# Fitting a helical minibinder to a clostridial thioredoxin

How can a small protein grip a surface where long, positively charged side chains lie beside exposed hydrophobic groups? It must cover the nonpolar parts without burying an unpaired charge or stranding a polar backbone group. That was the problem posed by this site on thioredoxin from Clostridium.

Target sequence: MAITELNNDNFKSKVESQEVVLIEFYADWCNVCKQLIEVLEVVAKENSKVKFYKINTEENKALSREYRVLSLPTFLVFKNGEMVEKINGFKPKQEIEQLLEKYI

Starting binder, 86 residues: MSPIEEIVRFIRRVLRGDREELADAVLDIIWRLQRDGVDFEPLEDEIAEAMEAIDDDDPERLREALRRLARALEEMEEREERERRR

Predicted complex (target, then binder):
Amino acid sequence: MAITELNNDNFKSKVESQEVVLIEFYADWCNVCKQLIEVLEVVAKENSKVKFYKINTEENKALSREYRVLSLPTFLVFKNGEMVEKINGFKPKQEIEQLLEKYI
Amino acid sequence: MSPIEEIVRFIRRVLRGDREELADAVLDIIWRLQRDGVDFEPLEDEIAEAMEAIDDDDPERLREALRRLARALEEMEEREERERRR
Repeated sequence: MAITELNNDNFKSKVESQEVVLIEFYADWCNVCKQLIEVLEVVAKENSKVKFYKINTEENKALSREYRVLSLPTFLVFKNGEMVEKINGFKPKQEIEQLLEKYI
Repeated sequence: MSPIEEIVRFIRRVLRGDREELADAVLDIIWRLQRDGVDFEPLEDEIAEAMEAIDDDDPERLREALRRLARALEEMEEREERERRR
């Protein structure tokens, strides 16, 4: 299942309209980011309660600055529009699933 | 030109720019360091100072943090050049 791209214009509406959202911040040069996206695609296929998105940091600098995305990959988890997790670096499938269990 | 020299040139160009360019540049610098495999652990204090200057909306403090970052990068490049000549 391909993960949908967000940007500055639609970020807030997607985060606020859905109960649990996970967003990965990435850059095209970041190979570890691509590896995490592949893991998230598997998790998304098995978890219909969480909506998954990705944001290109270099195309969305103001948003990346707002959430202090200093290193890549970084992913955020939102519950009912509020950030509840900010995770730096790669995480394997099992750790992501365990993390998400707290909010679904 | 080495990846560090390119980043230093980028910083010096940014230092002549407007305050909006300064804030965006901090993230660009960090991402360029990561992209090019430059260990920025020795730069954590300079990066933290830059982020604090952004939080305080203090462009002169941010310029000074970026100047220190450029100097620290130049020192790292000098050490790496010596190691390559071995």

All structures and binding effects here were model predictions, and experiments might show something different.

The binder's second helix ran across the target's helical residues T57, K61, S64 and R65 and reached loop residues W29, L70 and L72. Its third helix met the target's R68 and L70. Every replacement was made in the binder, and each variant was built from and compared with the incumbent, the best design so far.

## 1. L27E, R35K and M51S

Together, L27E, R35K and M51S were predicted to bind far worse. No reliable bound structure emerged. In the second helix, L27 had lain against the target's S64, R65 and L70, and R35 against its W29, while M51 in the third covered its R68 and L70. Trading two hydrophobic side chains for polar ones probably removed important packing.

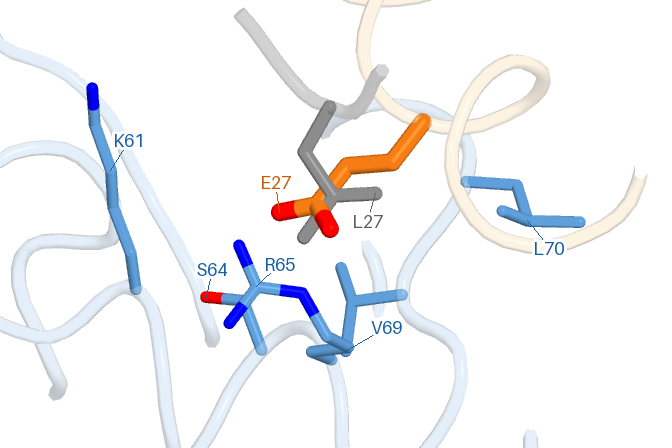
L27E near target K61, S64, R65, V69 and L70, with the old side chain gray, the new one orange and target residues blue. The close-ups each come from a single predicted structure, whose polar contacts are dashed; the text goes by what most predictions agree on, which may be fewer bonds.

## 2. L27D, I30V and Q34Y

Predicted affinity fell sharply with L27D, I30V and Q34Y, all in the second helix. The model could not place this variant dependably. I30 had touched the target's L70, while Q34 had packed against its W29 and L72 and hydrogen-bonded to the L72 backbone. A charge at 27, a shorter side chain at 30 or the missing amide at 34 could each have contributed.

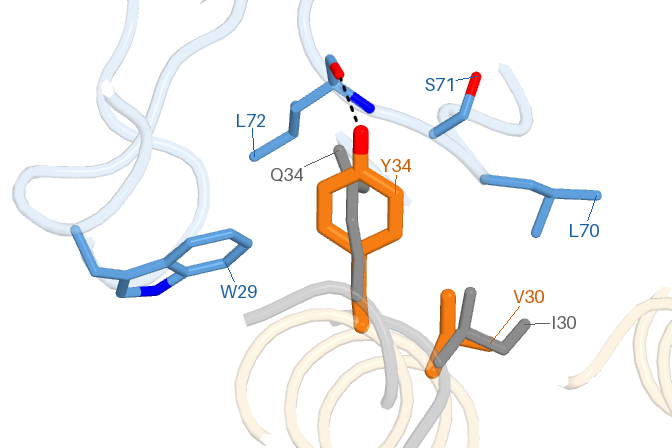
Q34Y and I30V with target W29, L70, S71 and L72.

## 3. D24W, Q34T and I54Y

With D24W, Q34T and I54Y, computed binding went down steeply. The binding position became uncertain. D24, in the second helix, had formed a salt bridge with the target's R65, which I54 in the third only grazed. Tryptophan could not preserve that charge pair, and threonine was probably too short to replace the backbone hydrogen bond of Q34.

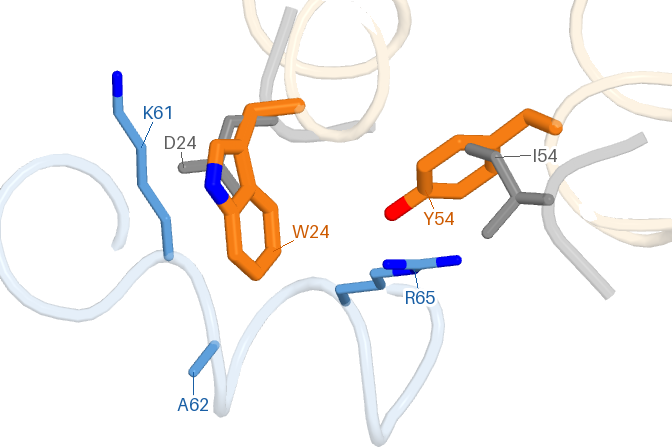
D24W and I54Y with target K61, A62 and R65.

## 4. L27I

L27I alone was predicted to impair binding. Isoleucine kept the contact with the target's R65 but lost its S64 and L70, although binder W31 newly touched target W29 and K61. Leucine and isoleucine are isomers, so shape was the likely cause: branching next to the backbone leaves less bulk at the tip.

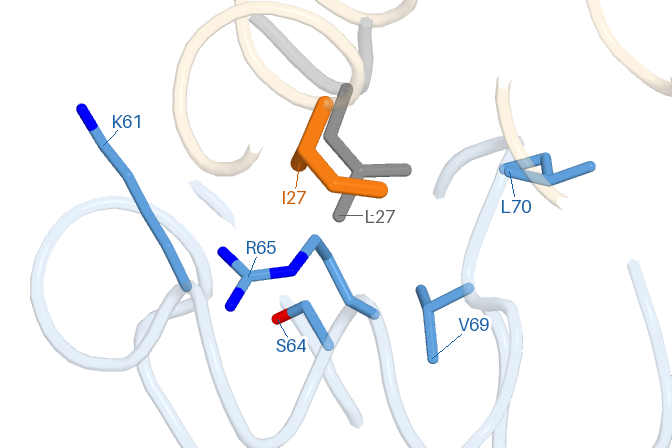
L27I with target K61, S64, R65, V69 and L70.

## 5. L27V and R35M

The variant carrying L27V and R35M was predicted to bind worse. It had no trustworthy bound arrangement. Valine branches like isoleucine and is shorter, so it may have fallen short of the target's S64 and L70. The effect of an uncharged methionine facing the target's W29 could not be separated out.

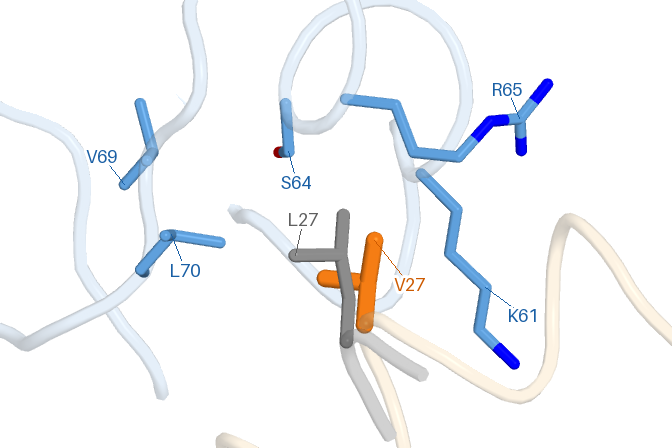
L27V with target K61, S64, R65, V69 and L70.

## 6. L27K and M51A

Pairing L27K with M51A made predicted affinity fall a long way. The complex could not be modelled with confidence. Lysine plausibly brought repulsion from the target's K61 and R65, while alanine offered little to cover its R68 and L70.

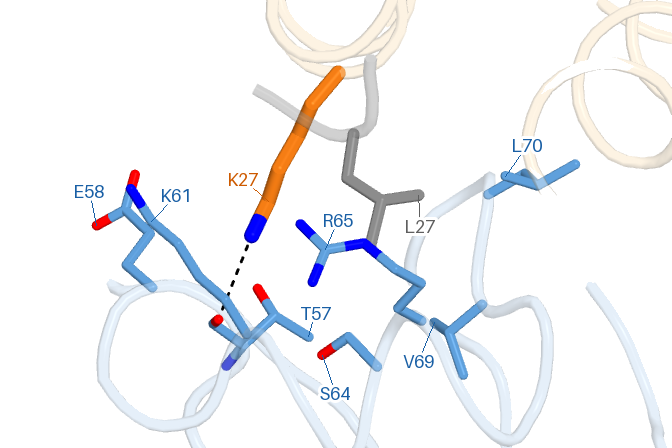
L27K with target T57, E58, K61, S64, R65, V69 and L70.

## 7. A23D

A23D left computed binding about the same, and the incumbent stayed. This second-helix position rested against the target's R65 both before and after. No salt bridge appeared, a reminder that opposite charges can be neighbors without pairing.

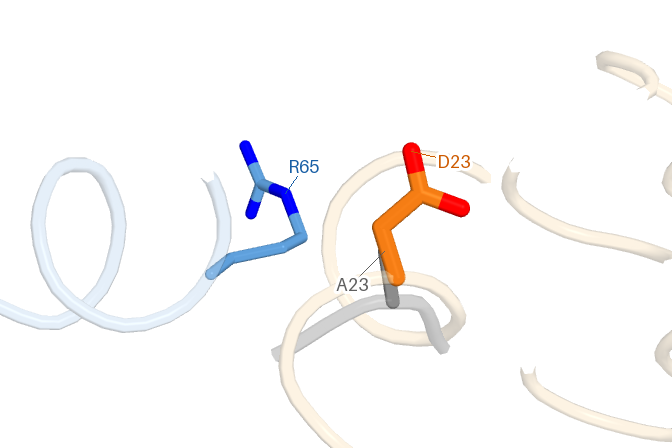
A23D beside target R65.

## 8. A23L, L27V and D55E

Computed binding went down with A23L, L27V and D55E. No convincing bound structure was found. Leucine added bulk beside the target's R65, and glutamate lengthened the third-helix acid that had formed a salt bridge with its R68. Valine's short reach at 27 was again a suspect, though it was not tested alone.

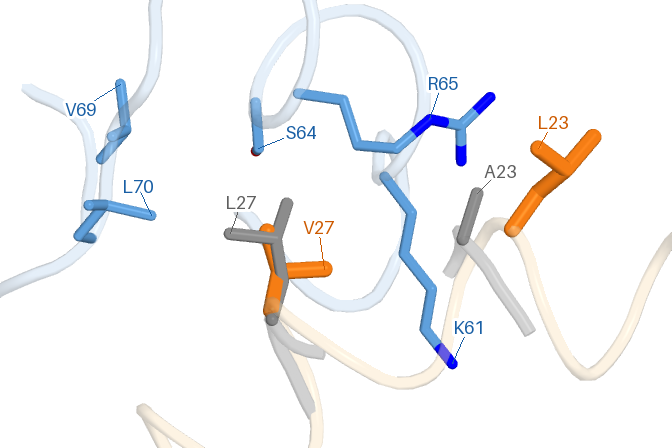
L27V and A23L with target K61, S64, R65, V69 and L70.

## 9. W31Y and F40Q

W31Y with F40Q was predicted to bind better, and both entered the new incumbent. In the second helix, W31 had touched the target's T57, E58, S64 and L72 and hydrogen-bonded to the backbone of its V69 and L70. Tyrosine retained T57, L72 and the V69 bond, gave up the rest and added target W29. Binder L27 also gained target K61.

The smaller ring may have seated more comfortably. Loop position 40 had no lasting target contact in either form, but an indirect contribution remained possible.

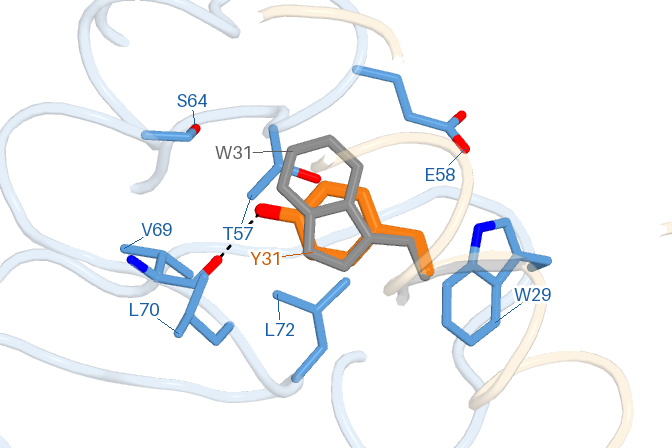
W31Y with target W29, T57, E58, S64, V69, L70 and L72.

## 10. A23S, D28H and D55N

A23S, D28H and D55N were predicted to impair binding severely. The variant found no dependable position on the target. D28, in the second helix, had paired with the target's K61, and D55 with its R68. Removing both negative charges probably cost those salt bridges, while serine's effect beside target R65 was unclear.

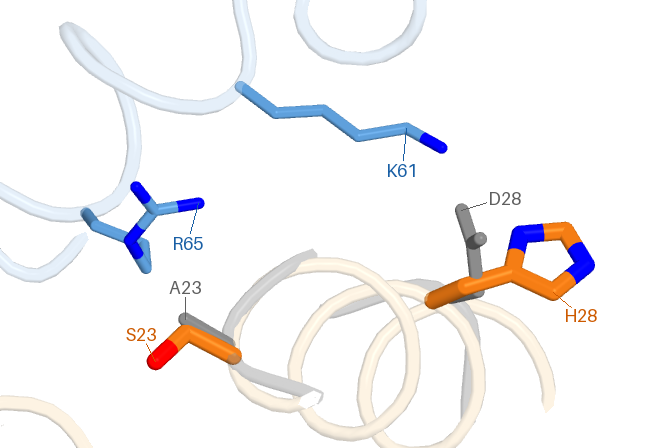
D28H and A23S with target K61 and R65, the variant overlaid on the earlier design's pose.

## 11. A23W, I30T and I54E

Predicted affinity fell with A23W, I30T and I54E. Positions 23 and 54 still touched the target's R65, but binder L27 no longer did. T30 kept its contact with the target's L70 and added a hydrogen bond to that residue's backbone, and binder Y31 also reached L70. These gains may not have repaid the disturbance around R65.

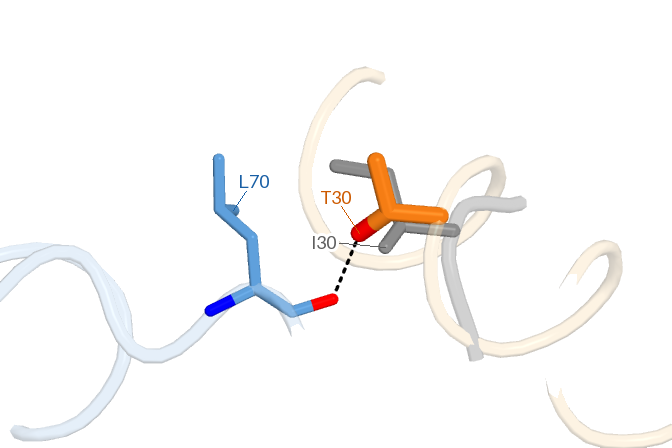
I30T beside target L70.

## 12. I30Y

On its own, I30Y was predicted to bind far worse. Tyrosine still lay against the target's L70, now joined by binder Y31. Farther along the helix, however, A23 lost target R65 and D24 lost its packing on target K61. The large ring may have shifted the helix at the expense of those distant contacts.

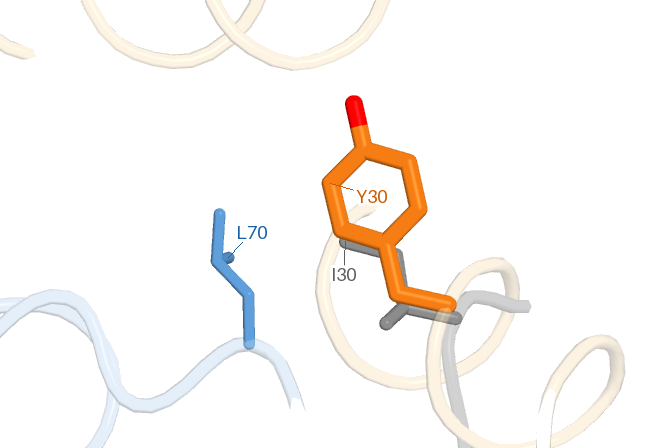
I30Y beside target L70.

## 13. D24F, D28E and Q34M

Computed binding dropped steeply after D24F, D28E and Q34M. No bound arrangement was reliable. Glutamate preserved the charge facing the target's K61, but phenylalanine could not form a salt bridge with its R65, and methionine lacked the amide that had bonded to its L72 backbone. Hydrophobic surface was probably a poor substitute for these polar interactions.

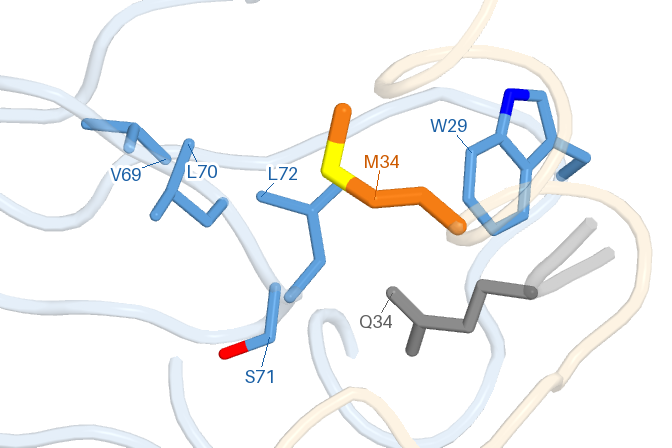
Q34M with target W29, V69, L70, S71 and L72.

## 14. A23Q, L27I and R35V

For A23Q, L27I and R35V, predicted affinity fell markedly. Q23 and V35 kept their respective contacts with target R65 and W29. I27, however, held only target R65, losing K61 and S64, and binder Q34 stopped packing against target L72. The narrowed contact at 27 echoed L27I alone, though the other replacements may have deepened the loss.

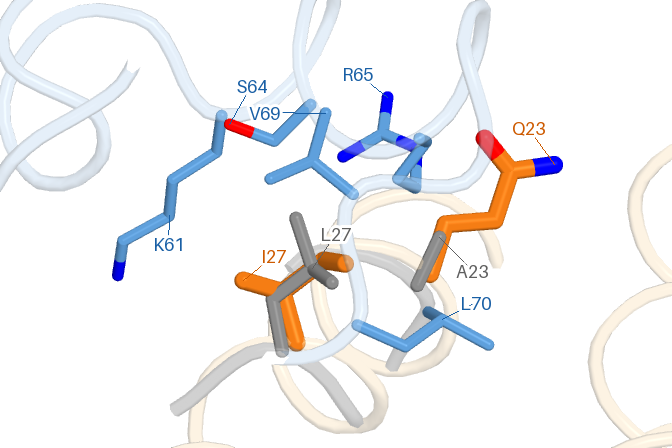
L27I and A23Q with target K61, S64, R65, V69 and L70.

## 15. L27M

L27M was predicted to improve binding and was carried into the incumbent. Methionine touched the same target residues as leucine had, K61, S64 and R65, so the contacts alone did not explain the gain. Its flexible, unbranched chain may have fitted more closely along the hydrocarbon stems of the lysine and arginine.

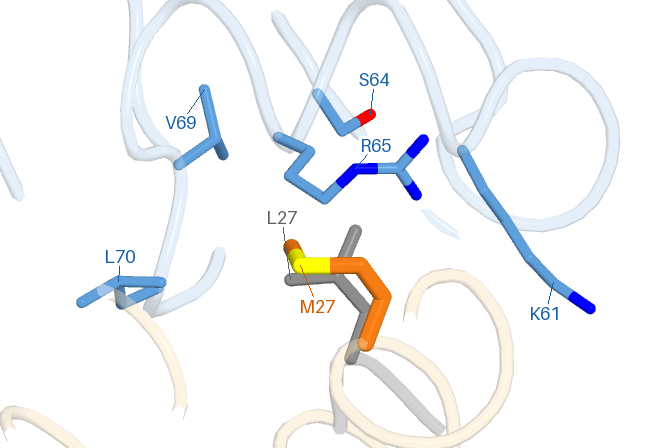
L27M with target K61, S64, R65, V69 and L70.

## 16. R35T and M51R

Combining R35T with M51R gave a variant predicted to bind much worse. Its placement on the target was uncertain. Threonine shortened the side chain that had met the target's W29, while arginine put a positive charge where methionine had covered its R68 and L70. Repulsion was plausible, but neither replacement was isolated.

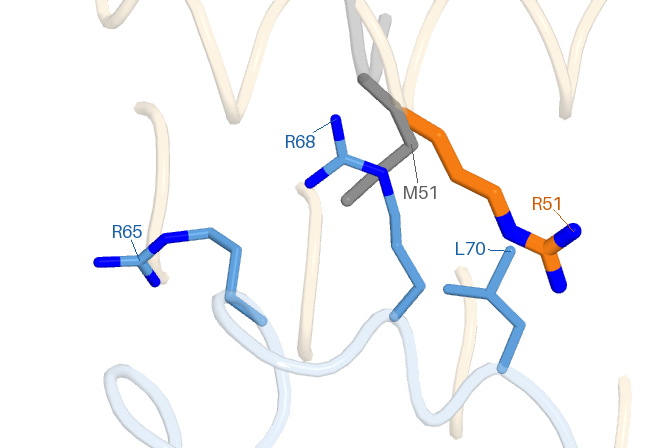
M51R with target R65, R68 and L70, the variant overlaid on the earlier design's pose.

## 17. A23P, A48N and D55E

Computed binding went up with A23P, A48N and D55E, and the incumbent took all three. Proline kept the packing on the target's R65, though the incumbent's backbone hydrogen bond from A23 to that residue disappeared. In the third helix, N48 brushed target R68 and L70 where alanine had made no steady contact. E55 preserved the salt bridge to target R68, and binder M51 newly reached target R65.

Proline may have stiffened the start of its helix, or the third helix may have settled closer, but no single replacement could be credited.

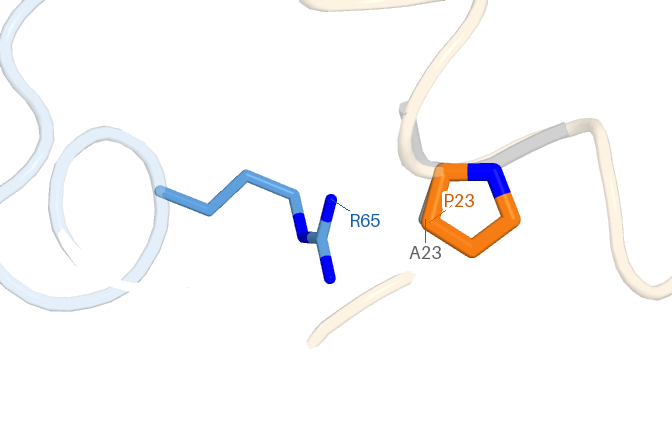
A23P beside target R65.

## 18. L33I and P42K

Predicted affinity was essentially unchanged by L33I and P42K, which were not kept. Neither position, in the second and third helices respectively, made sustained contact with the target before or after. Binder Q40 gained a hydrogen bond to the target's L70 backbone, with no evident net benefit.

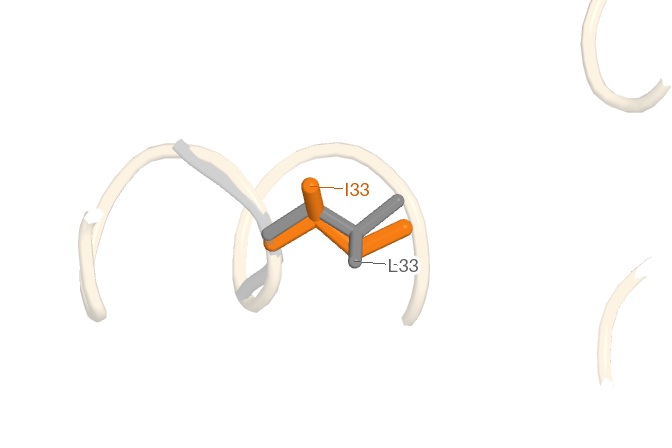
L33I, with no target residue near enough to be drawn.

## 19. D28S, Y31H and E55H

D28S, Y31H and E55H together were predicted to bind far worse. S28 only skimmed the target's K61 and H55 lost steady contact altogether, so the salt bridges to target K61 and R68 were gone. H31 kept target T57 and the V69 backbone bond but lost L72. Both weaker charge pairing and thinner packing probably contributed.

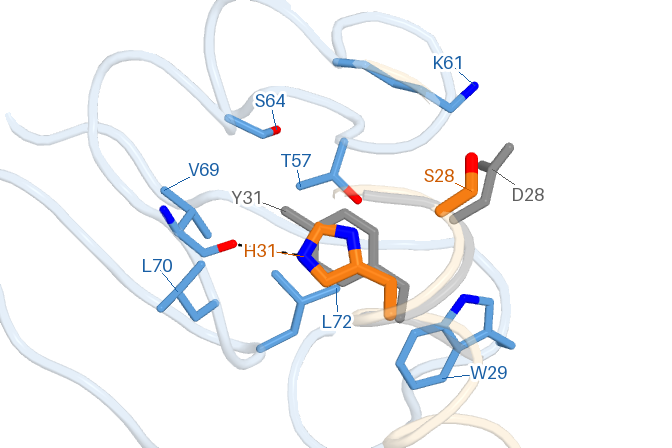
Y31H and D28S with target W29, T57, K61, S64, V69, L70 and L72.

## The resulting design

The best design was variant 17, carrying A23P, L27M, W31Y, F40Q, A48N and D55E. It was predicted to bind far better than the starting binder, with a confidently modelled interface.

Final sequence: MSPIEEIVRFIRRVLRGDREELPDAVMDIIYRLQRDGVDQEPLEDEINEAMEAIEDDDPERLREALRRLARALEEMEEREERERRR

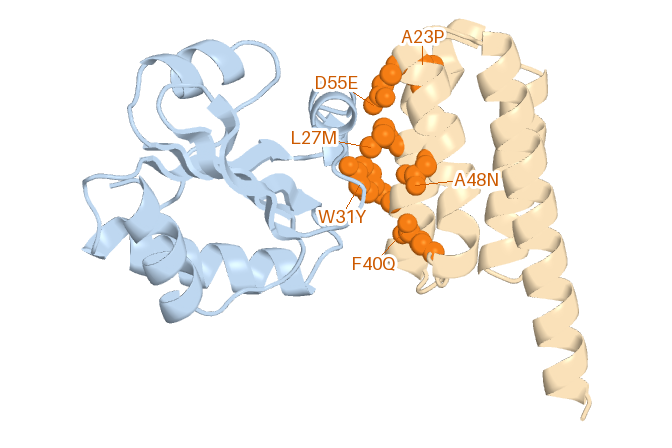
The final complex, with the target pale blue, the binder pale orange and side chains that differ from the start as orange spheres.

## What this target wants from a binder

The predictions favored a hydrophobic center flanked by acids. The clearest evidence came from single replacements: binder position 27 preferred methionine against the target's K61, S64 and R65, and position 30 preferred isoleucine to a bulky tyrosine against its L70.

Support elsewhere came mainly from combined replacements. The favored design had acids at 24, 28 and 55, paired with target R65, K61 and R68 respectively. Y31 and Q34 combined packing with hydrogen bonds to the backbone of target V69 and L72. M51 covered target R65, R68 and L70, while R35 rested on target W29. Position 23 accommodated alanine, aspartate or proline.

The predictions argued against charged or beta-branched residues at 27, small or positive ones at 51, and removing the acids or the amide at 34. An added hydrogen bond was no guarantee of better predicted binding, and close-fitting packing with intact salt bridges appeared to matter more.